Engineer: The target is the 4Fe-4S cluster-binding subunit of a bacterial molybdopterin oxidoreductase: MKKELICISCPLGCHLTVDADNKTVTGNTCKRGEVYGLNEVINPVRVITSTVKIEGARLPVLPVKTNGAIPKSLNFEAIKVINDVICKAPIKVGDIIIKDILGTGVDVVASRSLN

The starting antibody Fv, numbered sequentially along each chain, is: VH: QVQLQQSGPELVRPGASVKISCKASGYTFTGQAINWVKQRPGQGLEWIGWIYLAGGVTKYNEKFKGKATLTVDKSSSTAFMQLSSLTSEDSAVYFCATRDSDGLDYWGQGTTVTVSS VL: DIVMTQAAFSNPVTLGTSASISCRSSKSLLEGDLDKFLYWYLQRPGQSPQLLIYRVSNRASGVPDRFSGSGSGTDFALRISRVEAEDVGVYYCGQDFENTYTFGTGTKLELK

A model of the two together, with the target as the first chain:
Amino acid sequence: MKKELICISCPLGCHLTVDADNKTVTGNTCKRGEVYGLNEVINPVRVITSTVKIEGARLPVLPVKTNGAIPKSLNFEAIKVINDVICKAPIKVGDIIIKDILGTGVDVVASRSLN
Amino acid sequence: QVQLQQSGPELVRPGASVKISCKASGYTFTGQAINWVKQRPGQGLEWIGWIYLAGGVTKYNEKFKGKATLTVDKSSSTAFMQLSSLTSEDSAVYFCATRDSDGLDYWGQGTTVTVSS
Amino acid sequence: DIVMTQAAFSNPVTLGTSASISCRSSKSLLEGDLDKFLYWYLQRPGQSPQLLIYRVSNRASGVPDRFSGSGSGTDFALRISRVEAEDVGVYYCGQDFENTYTFGTGTKLELK
């Protein structure tokens, strides 16, 4: 299977063609473009930023983020869990809000404090 | 302290369905998954799947897809498992367990399901 | 699926001596330089399973220090020093690599 994408690893912005079946990349001008292309097609990962509901605080939602990257394919499911979580004030930045989300080994943590 | 209280024993006929429950208390479960585990008499543990109270997101062991259906009632902090098209192979103790830390550190008392012969 | 293999029985042990229980996975549980996906559970007769060890070597809350875990990759062990009568039961290793759980077949610890 071949996919087209734009390399973001350097300022040239190469147009890449990635062949996942043969694990090859064309269109790159440097090795970083090859690595980026393969990773993006074979095992894409993302850090998620979102909000959870919070009770007992001056605001009704708390910004959160994953403290590492999780598979991109889990993004929708992760957001579905995150946006339905309710936590209670006070919360400090870095507090774990969801441990090991979706079994990824990655936690969802508070991006800021809220009392 | 987190506690998981499961529904009582079930005696059912082959071909029927059964729905068992796992109520969480003593802690907020909105950010945690409830896991279900099967143990036949004298046998080991088999993981069935998990479900989040928040969002109702599930994951199943492929072996149990079509056999088990996991649902939640967030307002009562209760997870449910329905077992369909029951056979004697479904006679077992079914545990719920939570993933509050690393690993399954809180377990319900188990629910015995007996499919009559 | 990752298959977890255990012997059905440990060698019978005398109270106060050491026991060791082995577990092998069909696939390496190493991610990066950490084995963080291997767990040990004890099921005493008539009881629910109890978590003993998480992430290969860390004792769960309330677990006595005579329990220790070790191993890496595909080979793991649970060691019980100074075995007590309450340690009798079935020991399961478990893994949650790739967000699925599988348990070993269980090793029954017996006293002489």
């Amino acid at each position: 299977m071949k996919k087209e994408l734009i390399c973001i690893s350097c300022p040239l912005g190469c147009h890449l063609t990635v062949d996942a079946d043969n694990k090859t990349v064309t269109g790159n001008t440097c090795k970083r473009g090859e690595v980026y292309g393969l990773n993006e097609v074979i095992n894409p990962v993302r850090v998620i930023t979102s909000t959870v509901k919070i009770e007992g605080a001056r605001l009704p939602v708390l910004p959160v983020k994953t403290n590492g990257a999780i598979p991109k394919s889990l993004n929708f499911e992760a957001i579905k869990v995150i946006n339905d979580v309710i936590c209670k004030a006070p919360i400090k930045v870095g507090d774990i809000i969801i441990k090991d989300i979706l079994g990824t080994g990655v936690d969802v943590v508070a991006s800021r404090s809220l009392n | 302290q987190v506690q998981l209280q499961q529904s009582g024993p079930e005696l059912v006929r082959p071909g029927a369905s059964v729905k068992i429950s796992c109520k969480a208390s003593g802690y907020t479960f909105t950010g945690q998954a409830i896991n279900w585990v099967k143990q036949r008499p004298g046998q080991g543990l088999e993981w069935i799947g998990w479900i989040y109270l928040a969002g109702g997101v599930t994951k199943y062991n492929e072996k149990f897809k079509g056999k088990a259906t996991l649902t939640v009632d967030k307002s009562s902090s209760t997870a449910f498992m329905q077992l369909s098209s029951l056979t004697s192979e479904d006679s077992a103790v079914y545990f719920c367990a939570t993933r509050d830390s690393d690993g399954l550190d809180y377990w319900g008392q188990g629910t015995t399901v007996t499919v009559s012969s | 699926d990752i298959v977890m293999t255990q012997a059905a029985f440990s060698n019978p042990v005398t109270l106060g001596t050491s026991a060791s229980i082995s577990c092998r996975s069909s696939k390496s549980l190493l991610e990066g330089d950490l084995d963080k996906f291997l767990y040990w559970y004890l099921q005493r007769p008539g009881q629910s399973p109890q978590l003993l060890i998480y992430r290969v070597s860390n004792r769960a809350s309330g677990v006595p220090d005579r329990f220790s875990g070790s191993g890496s990759g595909t080979d793991f062990a649970l060691r019980i020093s100074r075995v007590e009568a309450e340690d009798v039961g079935v020991y399961y290793c478990g893994q949650d690599f790739e967000n699925t759980y599988t348990f070993g077949t269980g090793t029954k610890l017996e006293l002489k």

Analyst: All structures and outcomes here are predicted rather than measured, and real binding may differ.

Engineer: What happens with VH T28N/L53D plus VL K36D/D96S?

Analyst: VH T28 grazes target I86, and VH L53 grazes target D84. VL K36 has no steady contact, while VL D96 lies near the similarly charged target D100. The variant scores far below the starting design, which remains the baseline. No reliable pose emerges, so any benefit from removing that repulsion is hidden.

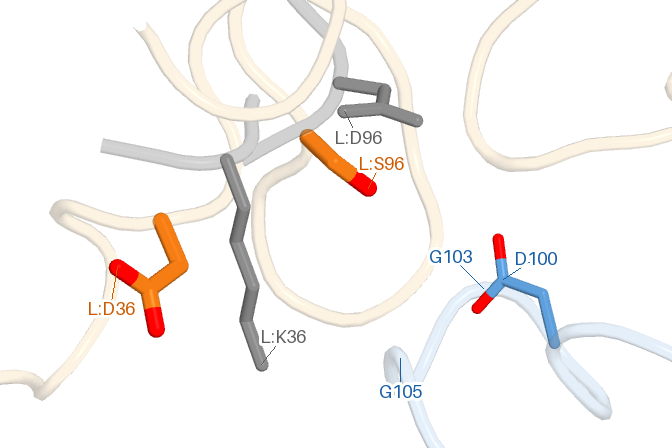
VL D96S/K36D is shown with target D100, G103 and G105, with old side chains gray, new ones orange and target residues blue. Dashes in these pictures mark polar contacts in a single prediction; only those that persist from model to model count as bonds in the text.

Engineer: How about VH T30Q/G55T/R99H with VL K36I?

Analyst: VH T30 hydrogen-bonds to the target I86 backbone, the VH G55 backbone bonds to target D84, and VH R99 forms a salt bridge with target D100. VL K36 has no regular partner. This set is strongly disfavored by the calculation, and its placement is uncertain. Histidine, being mostly neutral, may forfeit the bridge, and threonine may strain the loop at glycine's position.

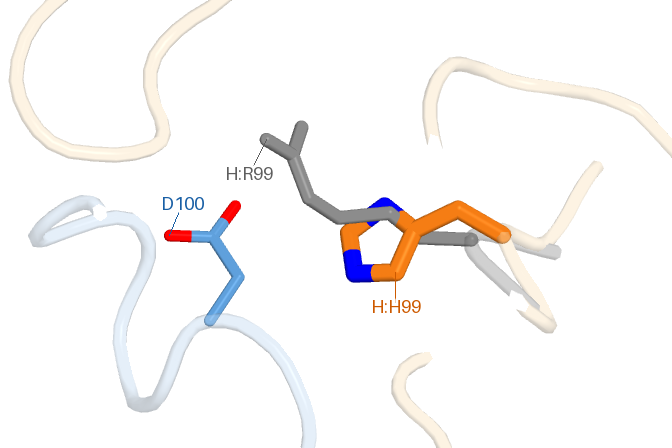
VH R99H is overlaid on the baseline pose beside target D100.

Engineer: And VH T30N/G31S/R99K/S101N?

Analyst: VH T30 and R99 make the bonds just described, VH G31 brushes target V85 and I98, and VH S101 has no steady contact. The variant outperforms the baseline in silico and takes its place.

In CDR-H1, VH N30 hydrogen-bonds to the backbones of target D84 and I86. VH S31 rests against target V85 and I98 and bonds to the target I97 backbone. VH K99 keeps the salt bridge, and VH N101 grazes target K99. Small polar side chains plausibly suit this exposed backbone, though no replacement is tested alone.

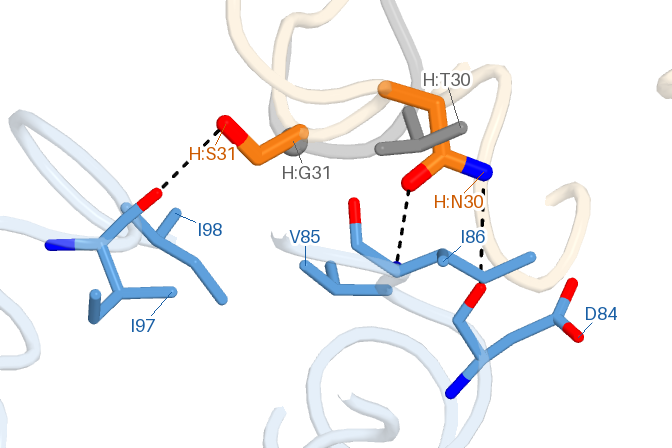
VH T30N/G31S appears with target D84, V85, I86, I97 and I98.

Engineer: What does VH F29S/N30T/A54I with VL N58T do?

Analyst: VH F29 lies against target C87 and I97, VH N30 bonds to the target backbone, and VH A54 meets target D84 and V85. VL N58 has no stable contact. The combination is computed to be highly unfavorable and gives no dependable pose. Isoleucine may be too bulky for alanine's place, and threonine may lose asparagine's reach.

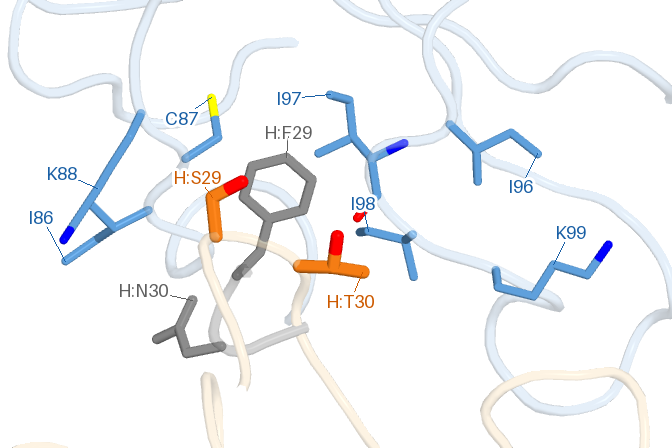
VH N30T/F29S is overlaid on the baseline pose near target I86, C87, K88 and I97.

Engineer: What about VH G55N with VL N99R?

Analyst: VH G55 bonds through its backbone to target D84, and VL N99, in CDR-L3, sits against target G103. The pair is far inferior by the score, with no trustworthy placement. Either the loss of glycine's flexibility or a long arginine crowding the target loop could be responsible.

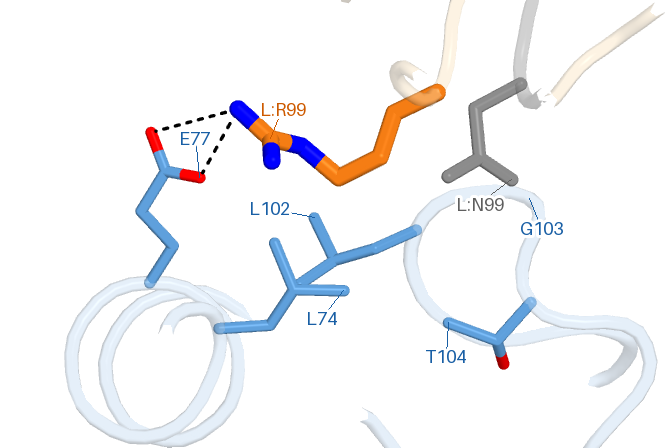
VL N99R is shown with target E77, L102, G103 and T104.

Engineer: How does VH L53F/L104F fare?

Analyst: VH L53 only skims target D84, and VH L104, in CDR-H3, has no steady target contact. This variant is favored by the calculation and becomes the baseline. Neither phenylalanine adds a contact, although VH A54 now reaches target V81 and framework VH K74 stops packing against target D84. The loops may settle differently, but the contacts do not clearly explain the gain.

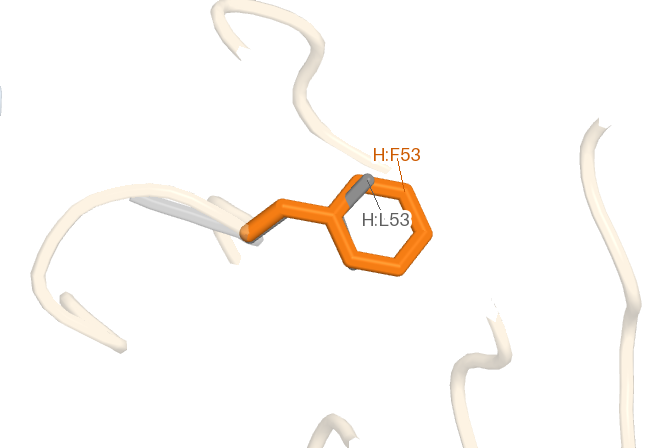
VH L53F is shown with no target residue near enough to draw.

Engineer: And VH F29S with VL Y101E?

Analyst: VH F29 rests on target C87 and I97, while VL Y101 lightly touches target D100 and G103. The variant scores above the baseline, so both replacements carry forward. VH S29 merely grazes target I86 and C87, and VL E101 has no steady contact. VH K74 regains its packing with target D84, while VH K99 loses its salt bridge to target D100. These mostly reduced contacts leave the improvement unexplained.

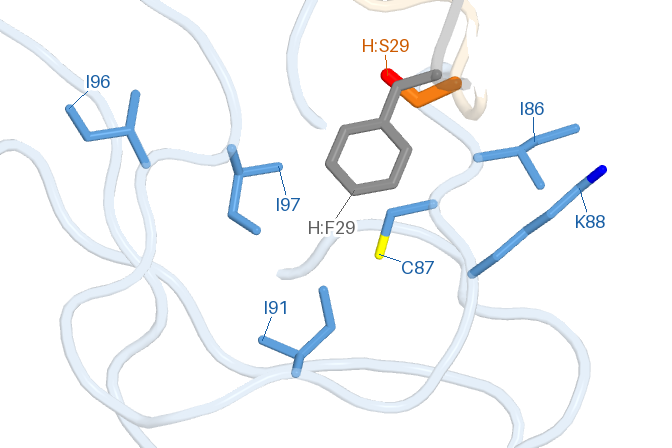
VH F29S appears with target I86, C87, K88 and I97.

Engineer: What comes of VH S31G/G55L/K99E/D100W?

Analyst: VH S31 engages target V85, I97 and I98, and VH G55 bonds to target D84. VH K99 brushes target D100, and VH D100 brushes target K99. The variant underperforms badly in silico, and its pose is unresolved. Glycine removes serine's hydroxyl, and glutamate may repel target D100, but the bulkier replacements could matter too.

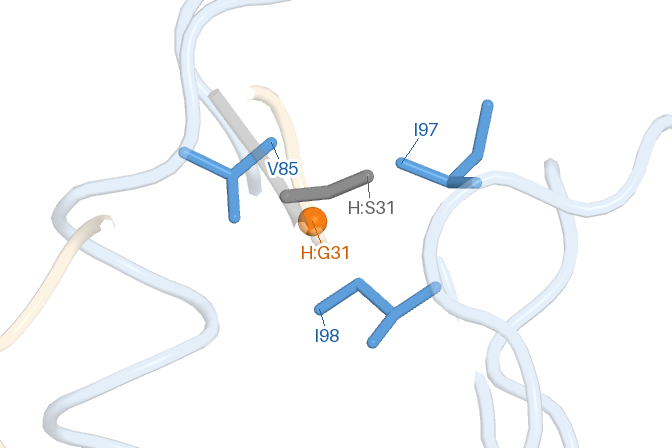
VH S31G is overlaid on the baseline pose with target V85, I97 and I98.

Engineer: How about VH S29F with VL N99T?

Analyst: VH S29 skims target I86 and C87. VL N99 bonds to the target L102 backbone and lies against target G103. The pair scores far below the baseline. VH F29 recovers its packing with target C87 and I97, but VL T99 holds no steady contact. Since earlier baselines accommodate that phenylalanine, losing the asparagine amide is the likelier cause.

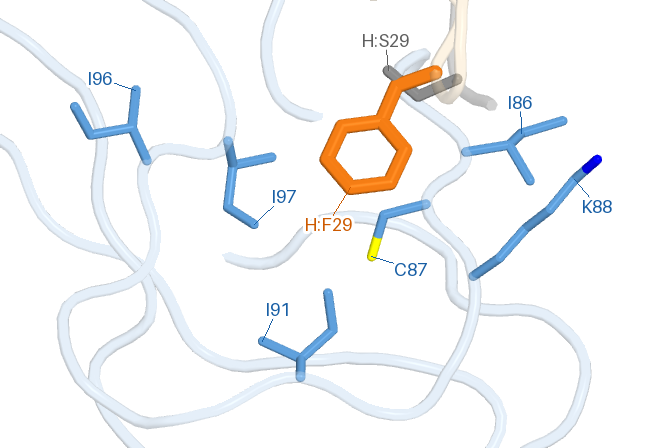
VH S29F is shown with target I86, C87, K88 and I97.

Engineer: What happens with VH T28N/F53W?

Analyst: Both positions are peripheral, with VH T28 grazing target I86 and K88, and VH F53 grazing target D84. The variant is heavily disfavored by the calculation and cannot be placed reliably. Such light contacts do not explain so large a drop.

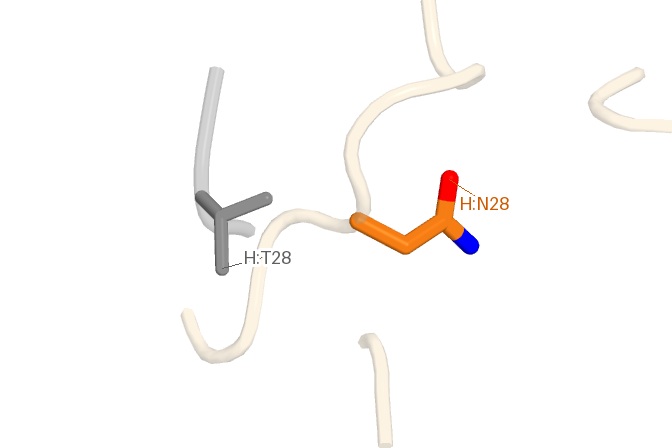
VH T28N is overlaid on the baseline pose, with no target residue close enough to draw.

Engineer: And VH Y52L/V57L?

Analyst: In CDR-H2, VH Y52 presses against target V81 and L102 and hydrogen-bonds to the latter's backbone. VH V57 lies along the target helix at E77, K80 and V81. The result is far inferior by the score, with no dependable pose. Leucine lacks tyrosine's ring and hydroxyl, which probably matters, though the larger side chain at VH 57 may also fit poorly.

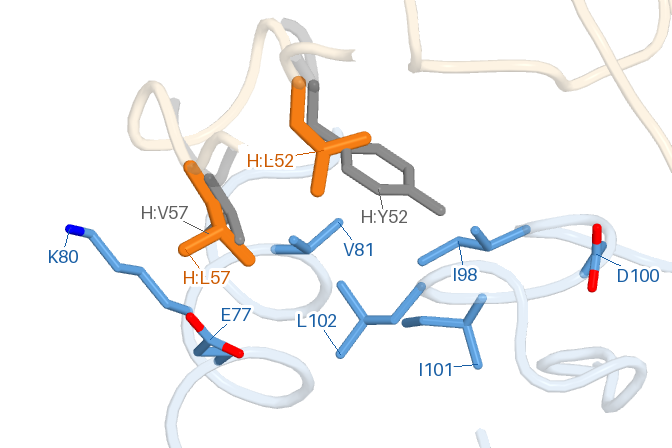
VH Y52L/V57L is overlaid on the baseline pose with target E77, K80, V81 and L102.

Engineer: What does VH S31L/N101G do?

Analyst: VH S31 nestles against target V85 and I98 and bonds to the target I97 backbone, while VH N101 brushes target K99. The pair is computed to be very unfavorable, and its contacts are uncertain. Leucine cannot make serine's side-chain hydrogen bond and may crowd the site, while glycine may loosen CDR-H3.

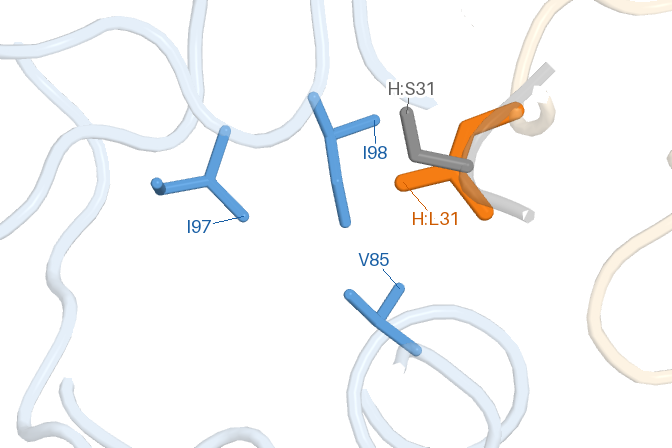
VH S31L appears with target V85, I97 and I98.

Engineer: How does VH S29A/F53E/G55T/V57W fare?

Analyst: VH S29 skims target I86 and C87, and VH F53 skims target D84. VH G55 bonds to that same aspartate, and VH V57 rests on the target helix. The variant greatly underperforms in silico, leaving no credible pose. Glutamate may repel target D84, and threonine and tryptophan may crowd the helix.

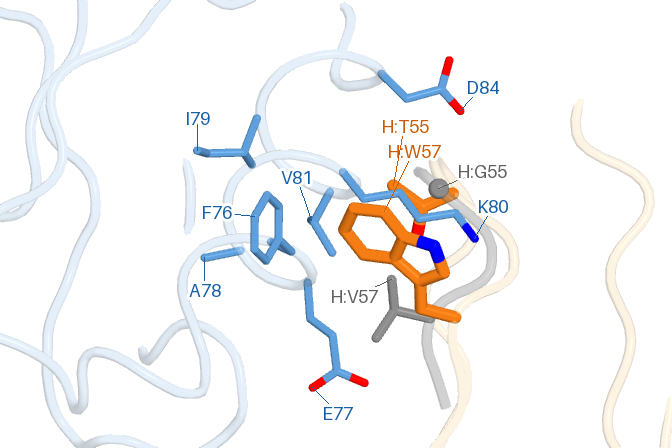
VH G55T/V57W is overlaid on the baseline pose with target E77, K80, V81 and D84.

Engineer: What about VH N30T/A54I?

Analyst: VH N30 bonds to the backbones of target D84 and I86 and touches target V85. VH A54 fits against target V81, D84 and V85. The variant scores far below the baseline and has no reliable placement. The starting design docks with threonine at VH 30, so crowding by isoleucine is the stronger suspect.

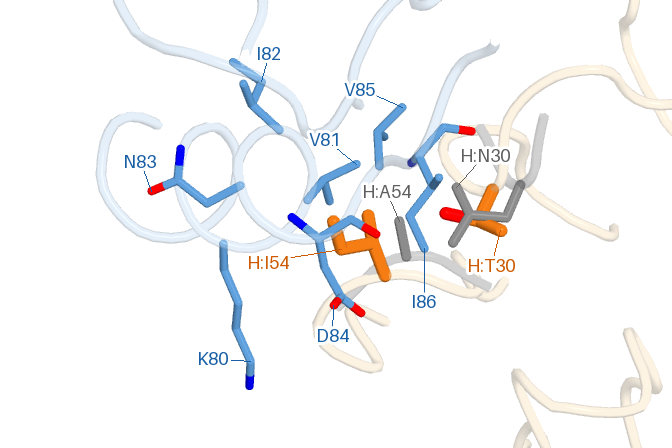
VH N30T/A54I is overlaid on the baseline pose with target V81, D84, V85 and I86.

Engineer: Which design is best overall?

Analyst: The baseline carrying VH F29S/T30N/G31S/L53F/R99K/S101N/L104F and VL Y101E is far superior to the start by the score, and its interface is confidently predicted: VH: QVQLQQSGPELVRPGASVKISCKASGYTSNSQAINWVKQRPGQGLEWIGWIYFAGGVTKYNEKFKGKATLTVDKSSSTAFMQLSSLTSEDSAVYFCATKDNDGFDYWGQGTTVTVSS VL: DIVMTQAAFSNPVTLGTSASISCRSSKSLLEGDLDKFLYWYLQRPGQSPQLLIYRVSNRASGVPDRFSGSGSGTDFALRISRVEAEDVGVYYCGQDFENTETFGTGTKLELK

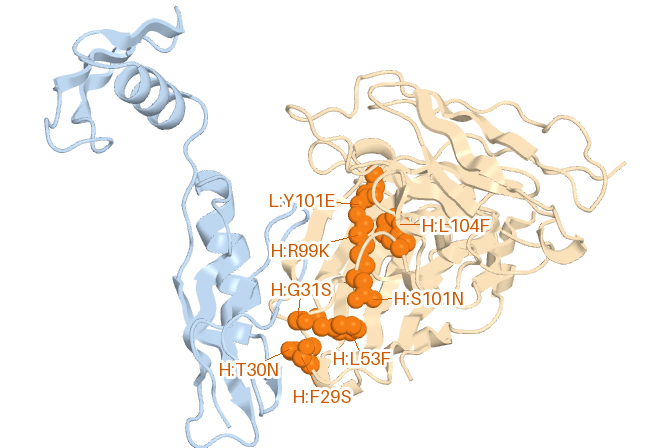
The whole final complex shows the target in pale blue and the binder in pale orange, with side chains that differ from the start as orange spheres.

Engineer: What does this target want from a binder?

Analyst: The predictions favor compact polar side chains that bond to its backbone: asparagine at VH 30 for target D84 and I86, serine at VH 31 for target I97, and asparagine at VL 99 for target L102. Aromatic VH W50 and Y52 cover target L102, while small nonpolar VH A54 and V57 fit the helix around target V81. Target D84 pairs with the VH G55 backbone and the positive charge of VH K74.

The predictions disfavor variants that add bulk at VH 31, 54, 55 or 57, or replace VH N30, VH Y52 or VL N99. The best design does without aromatic packing at VH 29 or a salt bridge to target D100. Because every variant combines replacements, these preferences for individual positions remain inferences.